Side-chain edits in an antibody Fv designed against a bacterial helix-turn-helix transcriptional regulator

The target was a bacterial helix-turn-helix transcriptional regulator: MAKLNAKLRAFGQAVRSERERQAISQEELADRAGLDRSYVGGVERGERNIGLLNIVKLSEALHVSPGVFFNMERSHG

The starting Fv, numbered sequentially along its heavy (H:) and light (L:) chains, with target residues left unprefixed, was: VH: QVQLQQSGPELVKPGASVKMSCKASGYIDIFKAIGWVKQRTGQGLEWIGEIHPGDGIAYYNEKFKDKATLTADKSSNTAYMQLSSLTSEDSAVYFCARGGRGGGNSFAYWGQGTTVTVSS VL: DIELTQSPASLSASVGETVTITCRASGNVGPFLAWYQQKQGKSPQLLVYKASTLADGVPSRFSGSGSGTQYSLKINSLQPEDFGSYYCQHGSTDSSRTFGGGTKLEIK

Predicted starting complex, target first:
């Protein structure tokens, strides 16, 4: 449970960081991905354990490889 | 296309609780929230909160977080809202609503409303 | 949270007139503002989403416009079926949504 939450938070922060790097809002990301803003917000806060298809939707909406969200071995906190 | 059918009217006493339902037909996207909206007679619309049926995670307007409880049953395509500790301020029509295809924050589909009357 | 202020709160107009209802947001909402019509005794119906996109089946006499913090709904050549209440709406935070206070449009 604690490990799962930490991984969800790390994934969510990666999504948020990429979205913010592109200077788009959660609403714009949600619109591109076909998801609710509250769903995207929950993902970014680490509240949701999302499936592969929704990971792909987010990566396609941001025009990045899904691998961008999984740089968990990097030491920057 | 989605049709939302809500449970019938409720006449209840102060201090009681009530639980109403919103059944979706054609419910095909468990990642779309079912939202709940309050409207008192002659008044505007207030967002109460919403629930994503796929994982059961709910979000609430701060005003309603101690009043409303949202749950969902994926197997019956039904969302529920329970209102507790009822007062006359809770007498209203309660709508459920859902977004359309694609993303965004607009409610394309609405139930017919459930009227709750709190009387002594 | 973002607050939405609609004006006017009520409006009387005749069939055939053109009216404009405004919605001011307390912060930038981008294009993600919706408008709803509610006829007396009925559920709300979506008219406009993303500021200016008409929902399916909505007559072209309705138009939405605006950006940033200022948005408008315009109804050209009012018809009898257009009388009722109008609400703007935005999802203003990660986990919340906000409606404007509403505008009641009555027949003069």
């Amino acid at each position: 449970m604690a490990k799962l939450n930490a991984k969800l938070r790390a994934f969510g922060q990666a999504v948020r960081s990429e979205r913010e790097r592109q200077a788009i809002s959660q609403e714009e990301l949600a619109d591109r991905a076909g998801l609710d803003r509250s769903y995207v917000g929950g993902v970014e806060r680490g509240e949701r354990n999302i499936g592969l298809l929704n990971i792909v939707k987010l990566s396609e909406a941001l025009h990045v490889s899904p691998g961008v969200f999984f740089n968990m071995e990097r030491s920057h906190g | 296309q989605v049709q939302l059918q809500q449970s019938g009217p409720e006449l209840v006493k102060p201090g009681a609780s009530v639980k109403m339902s919103c059944k979706a037909s054609g419910y095909i996207d468990i990642f779309k929230a079912i939202g709940w909206v309050k409207q008192r007679t002659g008044q505007g619309l207030e967002w109460i909160g919403e629930i994503h049926p796929g994982d059961g995670i709910a979000y609430y307007n701060e005003k309603f977080k101690d009043k409303a409880t949202l749950t969902a049953d994926k197997s019956s395509n039904t969302a529920y809202m329970q209102l507790s500790s009822l007062t006359s301020e809770d007498s209203a029509v309660y709508f459920c609503a859902r977004g359309g295809r694609g993303g965004g924050n607009s409610f394309a589909y609405w139930g017919q409303g459930t009227t709750v009357t709190v009387s002594s | 949270d973002i607050e939405l202020t609609q004006s006017p709160a009520s409006l009387s107009a005749s069939v055939g007139e053109t009216v404009t209802i405004t919605c001011r947001a307390s912060g930038n909402v981008g294009p993600f503002l919706a408008w709803y019509q509610q006829k007396q005794g009925k559920s709300p119906q979506l008219l406009v989403y993303k500021a200016s996109t008409l929902a399916d089946g909505v007559p072209s006499r309705f138009s939405g416009s605006g950006s940033g913090t200022q948005y408008s709904l315009k109804i050209n050549s009012l018809q009898p079926e257009d009388f009722g209440s109008y609400y703007c709406q935005h999802g203003s935070t990660d986990s919340s949504r906000t409606f404007g206070g509403g505008t009641k449009l009555e027949i003069k």

All structures and binding changes described here were computed, and none was observed experimentally.

The first variant combined H:K32H, H:H52Y and H:Y59G, and its predicted affinity fell sharply relative to its parent, the starting design. In the parent, H:K32 formed a salt bridge with D36, H:H52 hydrogen-bonded to D36, S38 and R48, and H:Y59 to E47 and R48. The variant could not be placed reliably, perhaps because a charge and a large side chain were lost together.

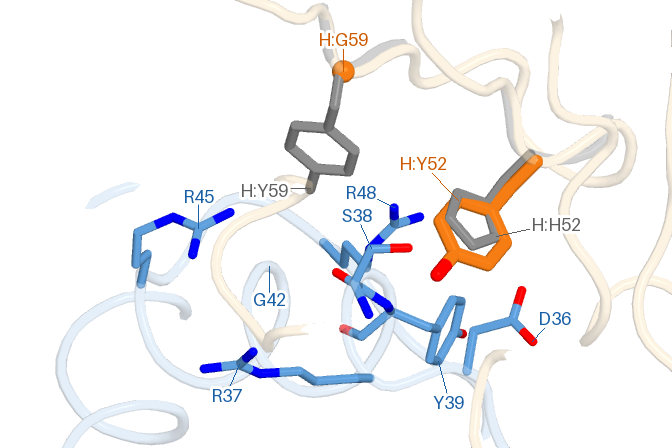
H:H52Y and H:Y59G laid onto the parent's pose near D36, S38 and R48, with old side chains gray, new ones orange and target residues blue. These views use one predicted model apiece and draw its polar contacts as dashes; some don't hold up in repeat predictions, and the text doesn't count them.

Introducing H:H52K, H:Y59E and L:F32E was predicted to be severely damaging. No dependable complex emerged, but the parent suggested repulsion as a cause: the lysine replaced a ring lying against R48, while the glutamates replaced rings beside E47 and, in CDR-L1, against the acidic helical residues E27, E28 and D31.

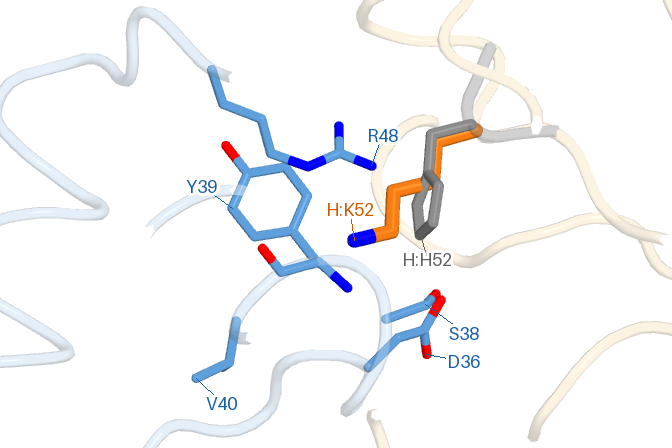
H:H52K on the parent's pose, with D36, S38, Y39 and R48.

With H:Y59R, L:T93I and L:D94E, predicted binding was greatly reduced. The binding mode was unresolved. Arginine at H:59 may have been repelled by R48. The CDR-L3 edits looked milder, since L:T93 bonded to R37 through its backbone and glutamate kept the charge that paired L:D94 with R45.

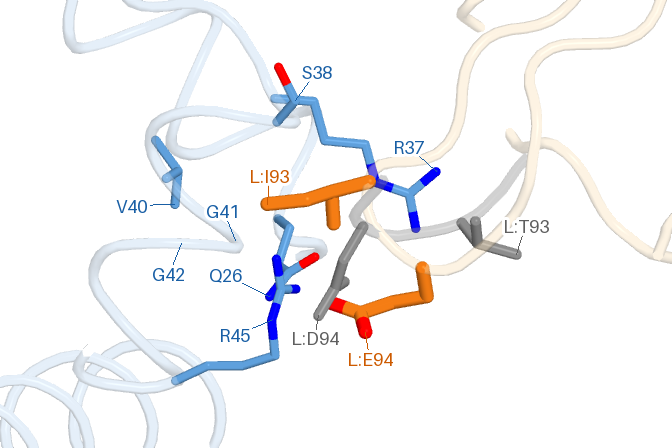
L:T93I and L:D94E superimposed on the parent's pose near R37 and R45.

The CDR-H1 pair H:F31D and H:A33K was predicted to boost binding. Aspartate still lay against Y39, as phenylalanine had, and added a hydrogen bond to N54. Lysine kept the backbone bond to D36 and also packed against that residue, plausibly helped by its opposite charge. Elsewhere, H:K32 gained a bond to the G34 backbone, H:G104 formed a main-chain bond with R37, and L:K50 packed against D31. Neither edit was tested alone, and both were carried forward in the new parent.

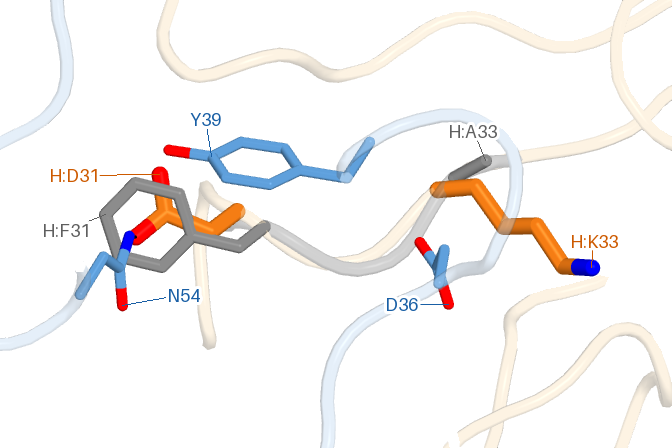
H:F31D and H:A33K beside D36, Y39 and N54.

A variant carrying H:K32F, L:F32K and L:S92E ranked far lower than this parent. Phenylalanine could reproduce neither the salt bridge from H:K32 to D36 nor its bond to G34. Lysine at L:32 might have suited the acidic helix, but sacrificed the ring covering it, while L:S92 had only grazed R37. Without a credible pose, these effects could not be separated.

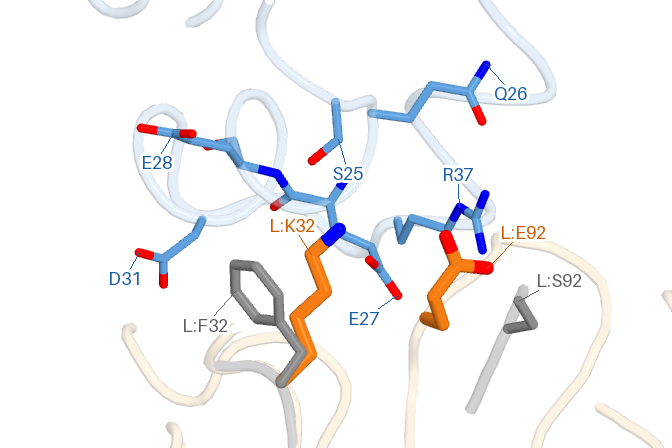
L:F32K and L:S92E mapped onto the parent's pose near E27, E28, D31 and R37.

Predicted affinity fell with H:Y59W, L:S92V and L:R97Y. Tryptophan rested against R45 but lost the tyrosine's packing on S38 and its hydrogen bonds to R45, E47 and R48; the bond from H:H52 to S38 also disappeared. L:V92 gained contact with E27, and L:Y97, like the arginine before it, remained peripheral. The new packing apparently did not repay the lost polar contacts.

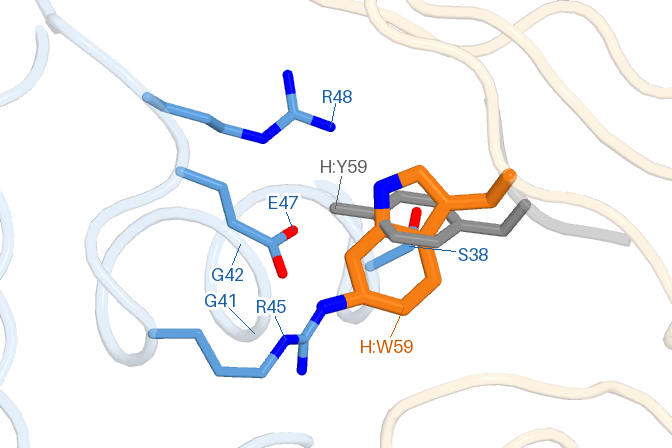
H:Y59W with S38, R45, E47 and R48.

Together, H:E50Y, H:G102S and H:G104S were predicted to diminish binding heavily. The complex was too uncertain to interpret. Tyrosine replaced the glutamate that hydrogen-bonded to S38, and the serines may have restricted CDR-H3, where H:G102 skirted G34 and H:G104 bonded to the R37 backbone.

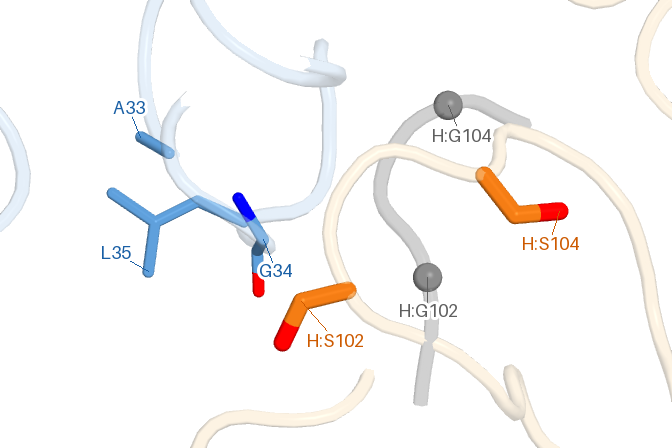
H:G102S and H:G104S overlaid on the parent's pose near G34 and L35.

H:D31P with H:K33R ranked much lower. Proline could not supply the aspartate's bond to N54 and may have distorted the loop facing D36, while arginine kept the charge of H:K33 but added bulk. No trustworthy structure was available to check either idea.

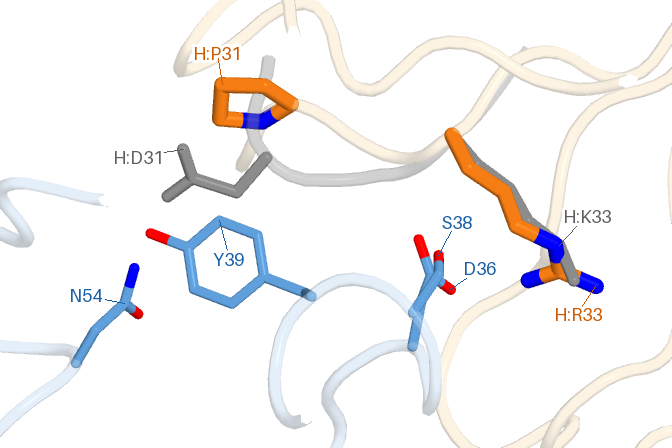
H:D31P and H:K33R on the parent's pose, with D36, Y39 and N54.

The combination of H:D31L, H:G104V and L:K50Y was predicted to be strongly damaging. Its placement was uncertain, but it removed the side chains that bonded to N54 and paired with the target's D31. A branched valine may also have crowded the close backbone approach of H:104 to R37.

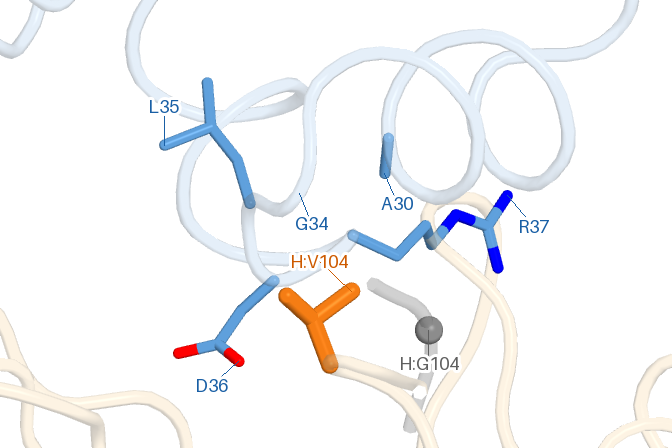
H:G104V laid onto the parent's pose near G34, D36 and R37.

Predicted binding was steeply reduced by H:Y59H and L:S92D. Histidine was probably too short to reach the tyrosine's partners R45, E47 and R48, and aspartate put a charge where serine had hardly met R37. Neither could be singled out, as no reliable arrangement was found.

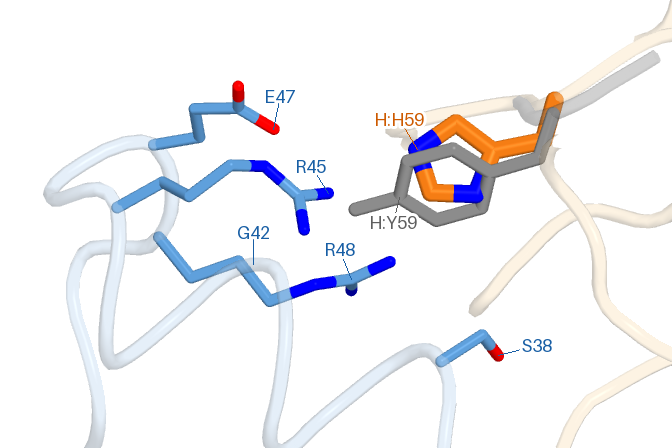
H:Y59H with S38, R45, E47 and R48.

For H:D31M, H:Y59S and H:G103Q, predicted affinity fell a long way. The pose was again indeterminate. Methionine was a poor hydrogen-bond partner for N54, serine kept a hydroxyl without the tyrosine's reach, and glutamine may have lacked room where H:G103 skimmed A30, D31, G34 and L35 of the target.

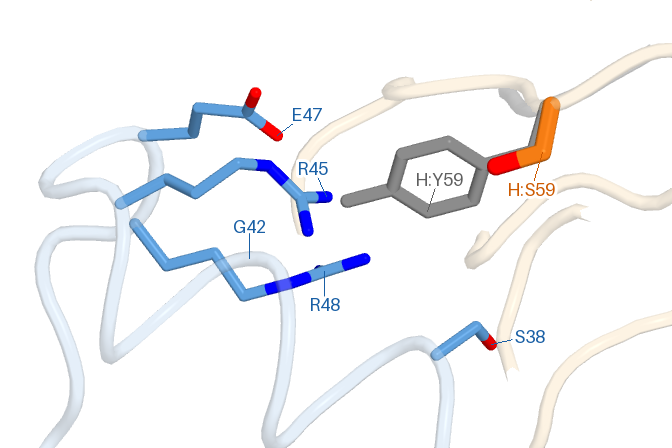
H:Y59S superimposed on the parent's pose near S38, E47 and R48.

H:E50Y recurred alongside H:G104E and L:T93Q in a variant that ranked far lower. It yielded no convincing complex. Besides replacing a hydrogen-bond partner of S38, it brought a long acidic side chain close to D36, which may have been unfavorable; L:T93 had made only marginal contact with R37.

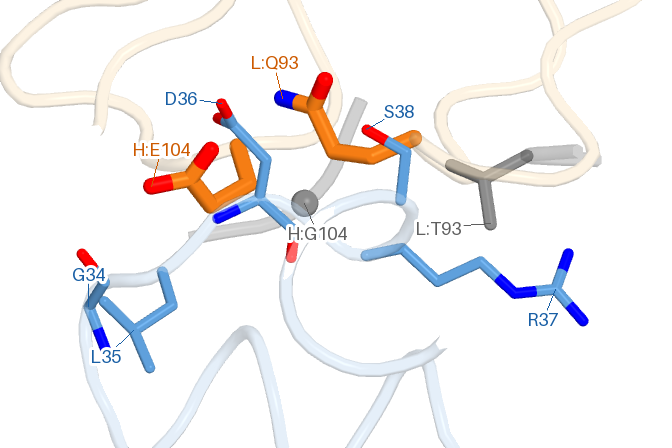
H:G104E and L:T93Q on the parent's pose, with D36, R37 and S38.

The CDR-L3 edits L:G91S and L:R97P were predicted to diminish binding substantially. Local contacts explained little: serine brushed E27 and R37 as glycine had, and proline lost only a faint contact with S38. However, the Fv shifted on the target, breaking the bonds from H:H52 to S38 and from H:G104 to R37. This suggested that the light-chain loop helped to position the heavy chain.

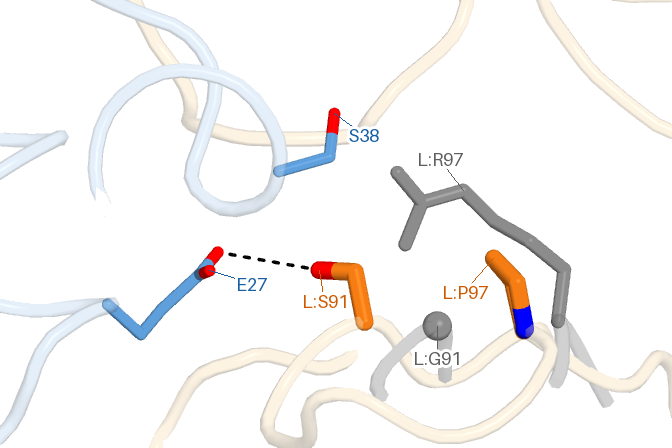
L:G91S and L:R97P near E27 and S38.

Combining H:K33T, H:Y59F and L:D94T left predicted binding much reduced. No pose could be assigned with confidence. Phenylalanine kept the ring at H:59 but lacked its hydrogen-bonding hydroxyl, while the threonines replaced the lysine lying against D36 and the aspartate paired with R45, a likely loss of charge complementarity.

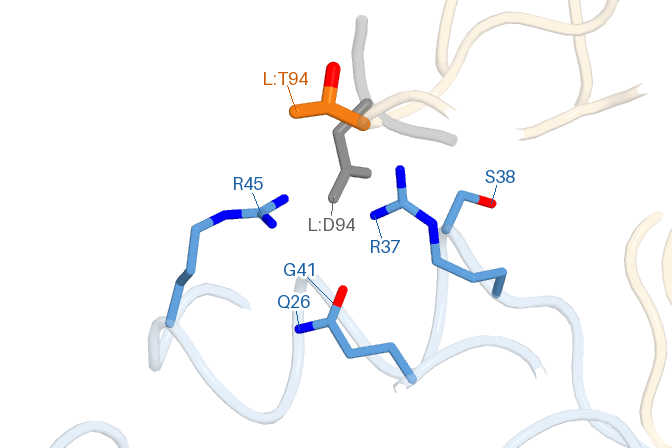
L:D94T overlaid on the parent's pose near R37 and R45.

The set H:H52F, H:R101P and L:S92G was predicted to be advantageous. Phenylalanine gave up the histidine's hydrogen bonds but packed against D36, S38, Y39 and R48, so those bonds were dispensable in this combination. H:P101 made no persistent contact, where arginine had only brushed G34, and L:G92 formed a backbone bond to R37. H:N105 now packed against R37 and bonded to the backbones of R37 and S38, while the bonds from H:K32 to G34 and from H:G104 to R37 were lost. Proline may have reshaped CDR-H3, although no edit could be credited individually. All three were retained.

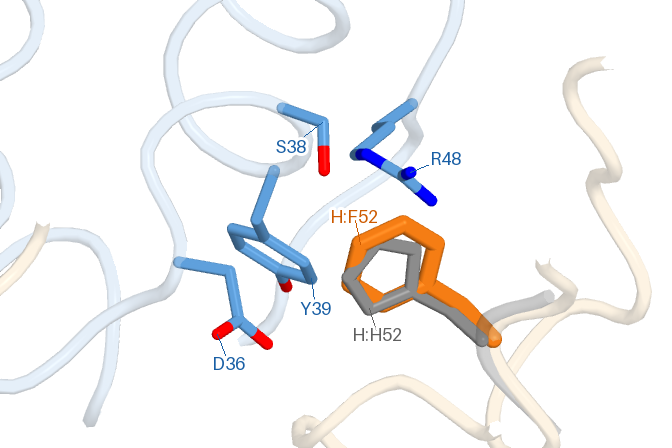
H:H52F with D36, S38, Y39 and R48.

The best design therefore carried H:F31D, H:A33K, H:H52F, H:R101P and L:S92G. Its predicted binding was greatly improved over the start, and its interface was modelled with moderate confidence.

Its sequence was: VH: QVQLQQSGPELVKPGASVKMSCKASGYIDIDKKIGWVKQRTGQGLEWIGEIFPGDGIAYYNEKFKDKATLTADKSSNTAYMQLSSLTSEDSAVYFCARGGPGGGNSFAYWGQGTTVTVSS VL: DIELTQSPASLSASVGETVTITCRASGNVGPFLAWYQQKQGKSPQLLVYKASTLADGVPSRFSGSGSGTQYSLKINSLQPEDFGSYYCQHGGTDSSRTFGGGTKLEIK

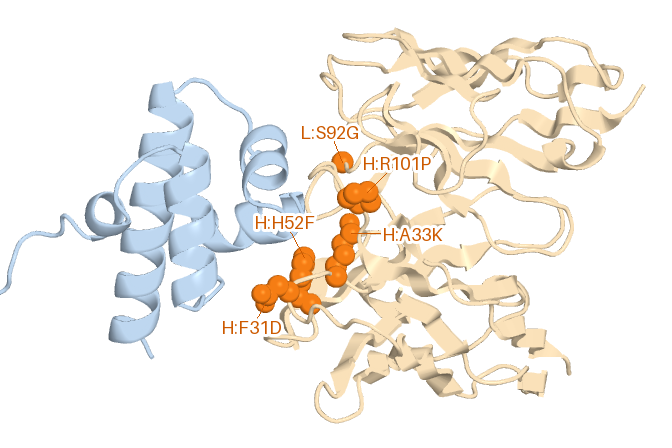
The whole final complex, with the target pale blue, the binder pale orange and side chains differing from the start as orange spheres.

Overall, the predictions favored a binder centered on D36 and the adjoining helical residues R37, S38 and Y39. D36 was met by lysines at H:32 and H:33, Y39 and N54 by aspartate at H:31, and S38 by glutamate at H:50. Phenylalanine suited H:52, although tyrosine and lysine there appeared only in much lower-ranked combinations. R37 was held by H:N105, the backbones of L:G92 and L:T93, and L:D94, which also paired with R45. The E47–R48 loop was engaged by H:D55, H:I57 and tyrosine at H:59, whose ring and hydroxyl both seemed useful, since every variant replacing it ranked lower. On the acidic helix, the favored arrangement was an aromatic ring at L:32 and a lysine at L:50 opposite the target's D31.

The predictions argued against removing these charge pairs, replacing H:Y59 or L:F32, enlarging the glycines at H:102 to H:104, or altering L:G91 and L:R97 together. Because every variant combined edits, these preferences remained inferences about combinations, with no single residue's contribution established.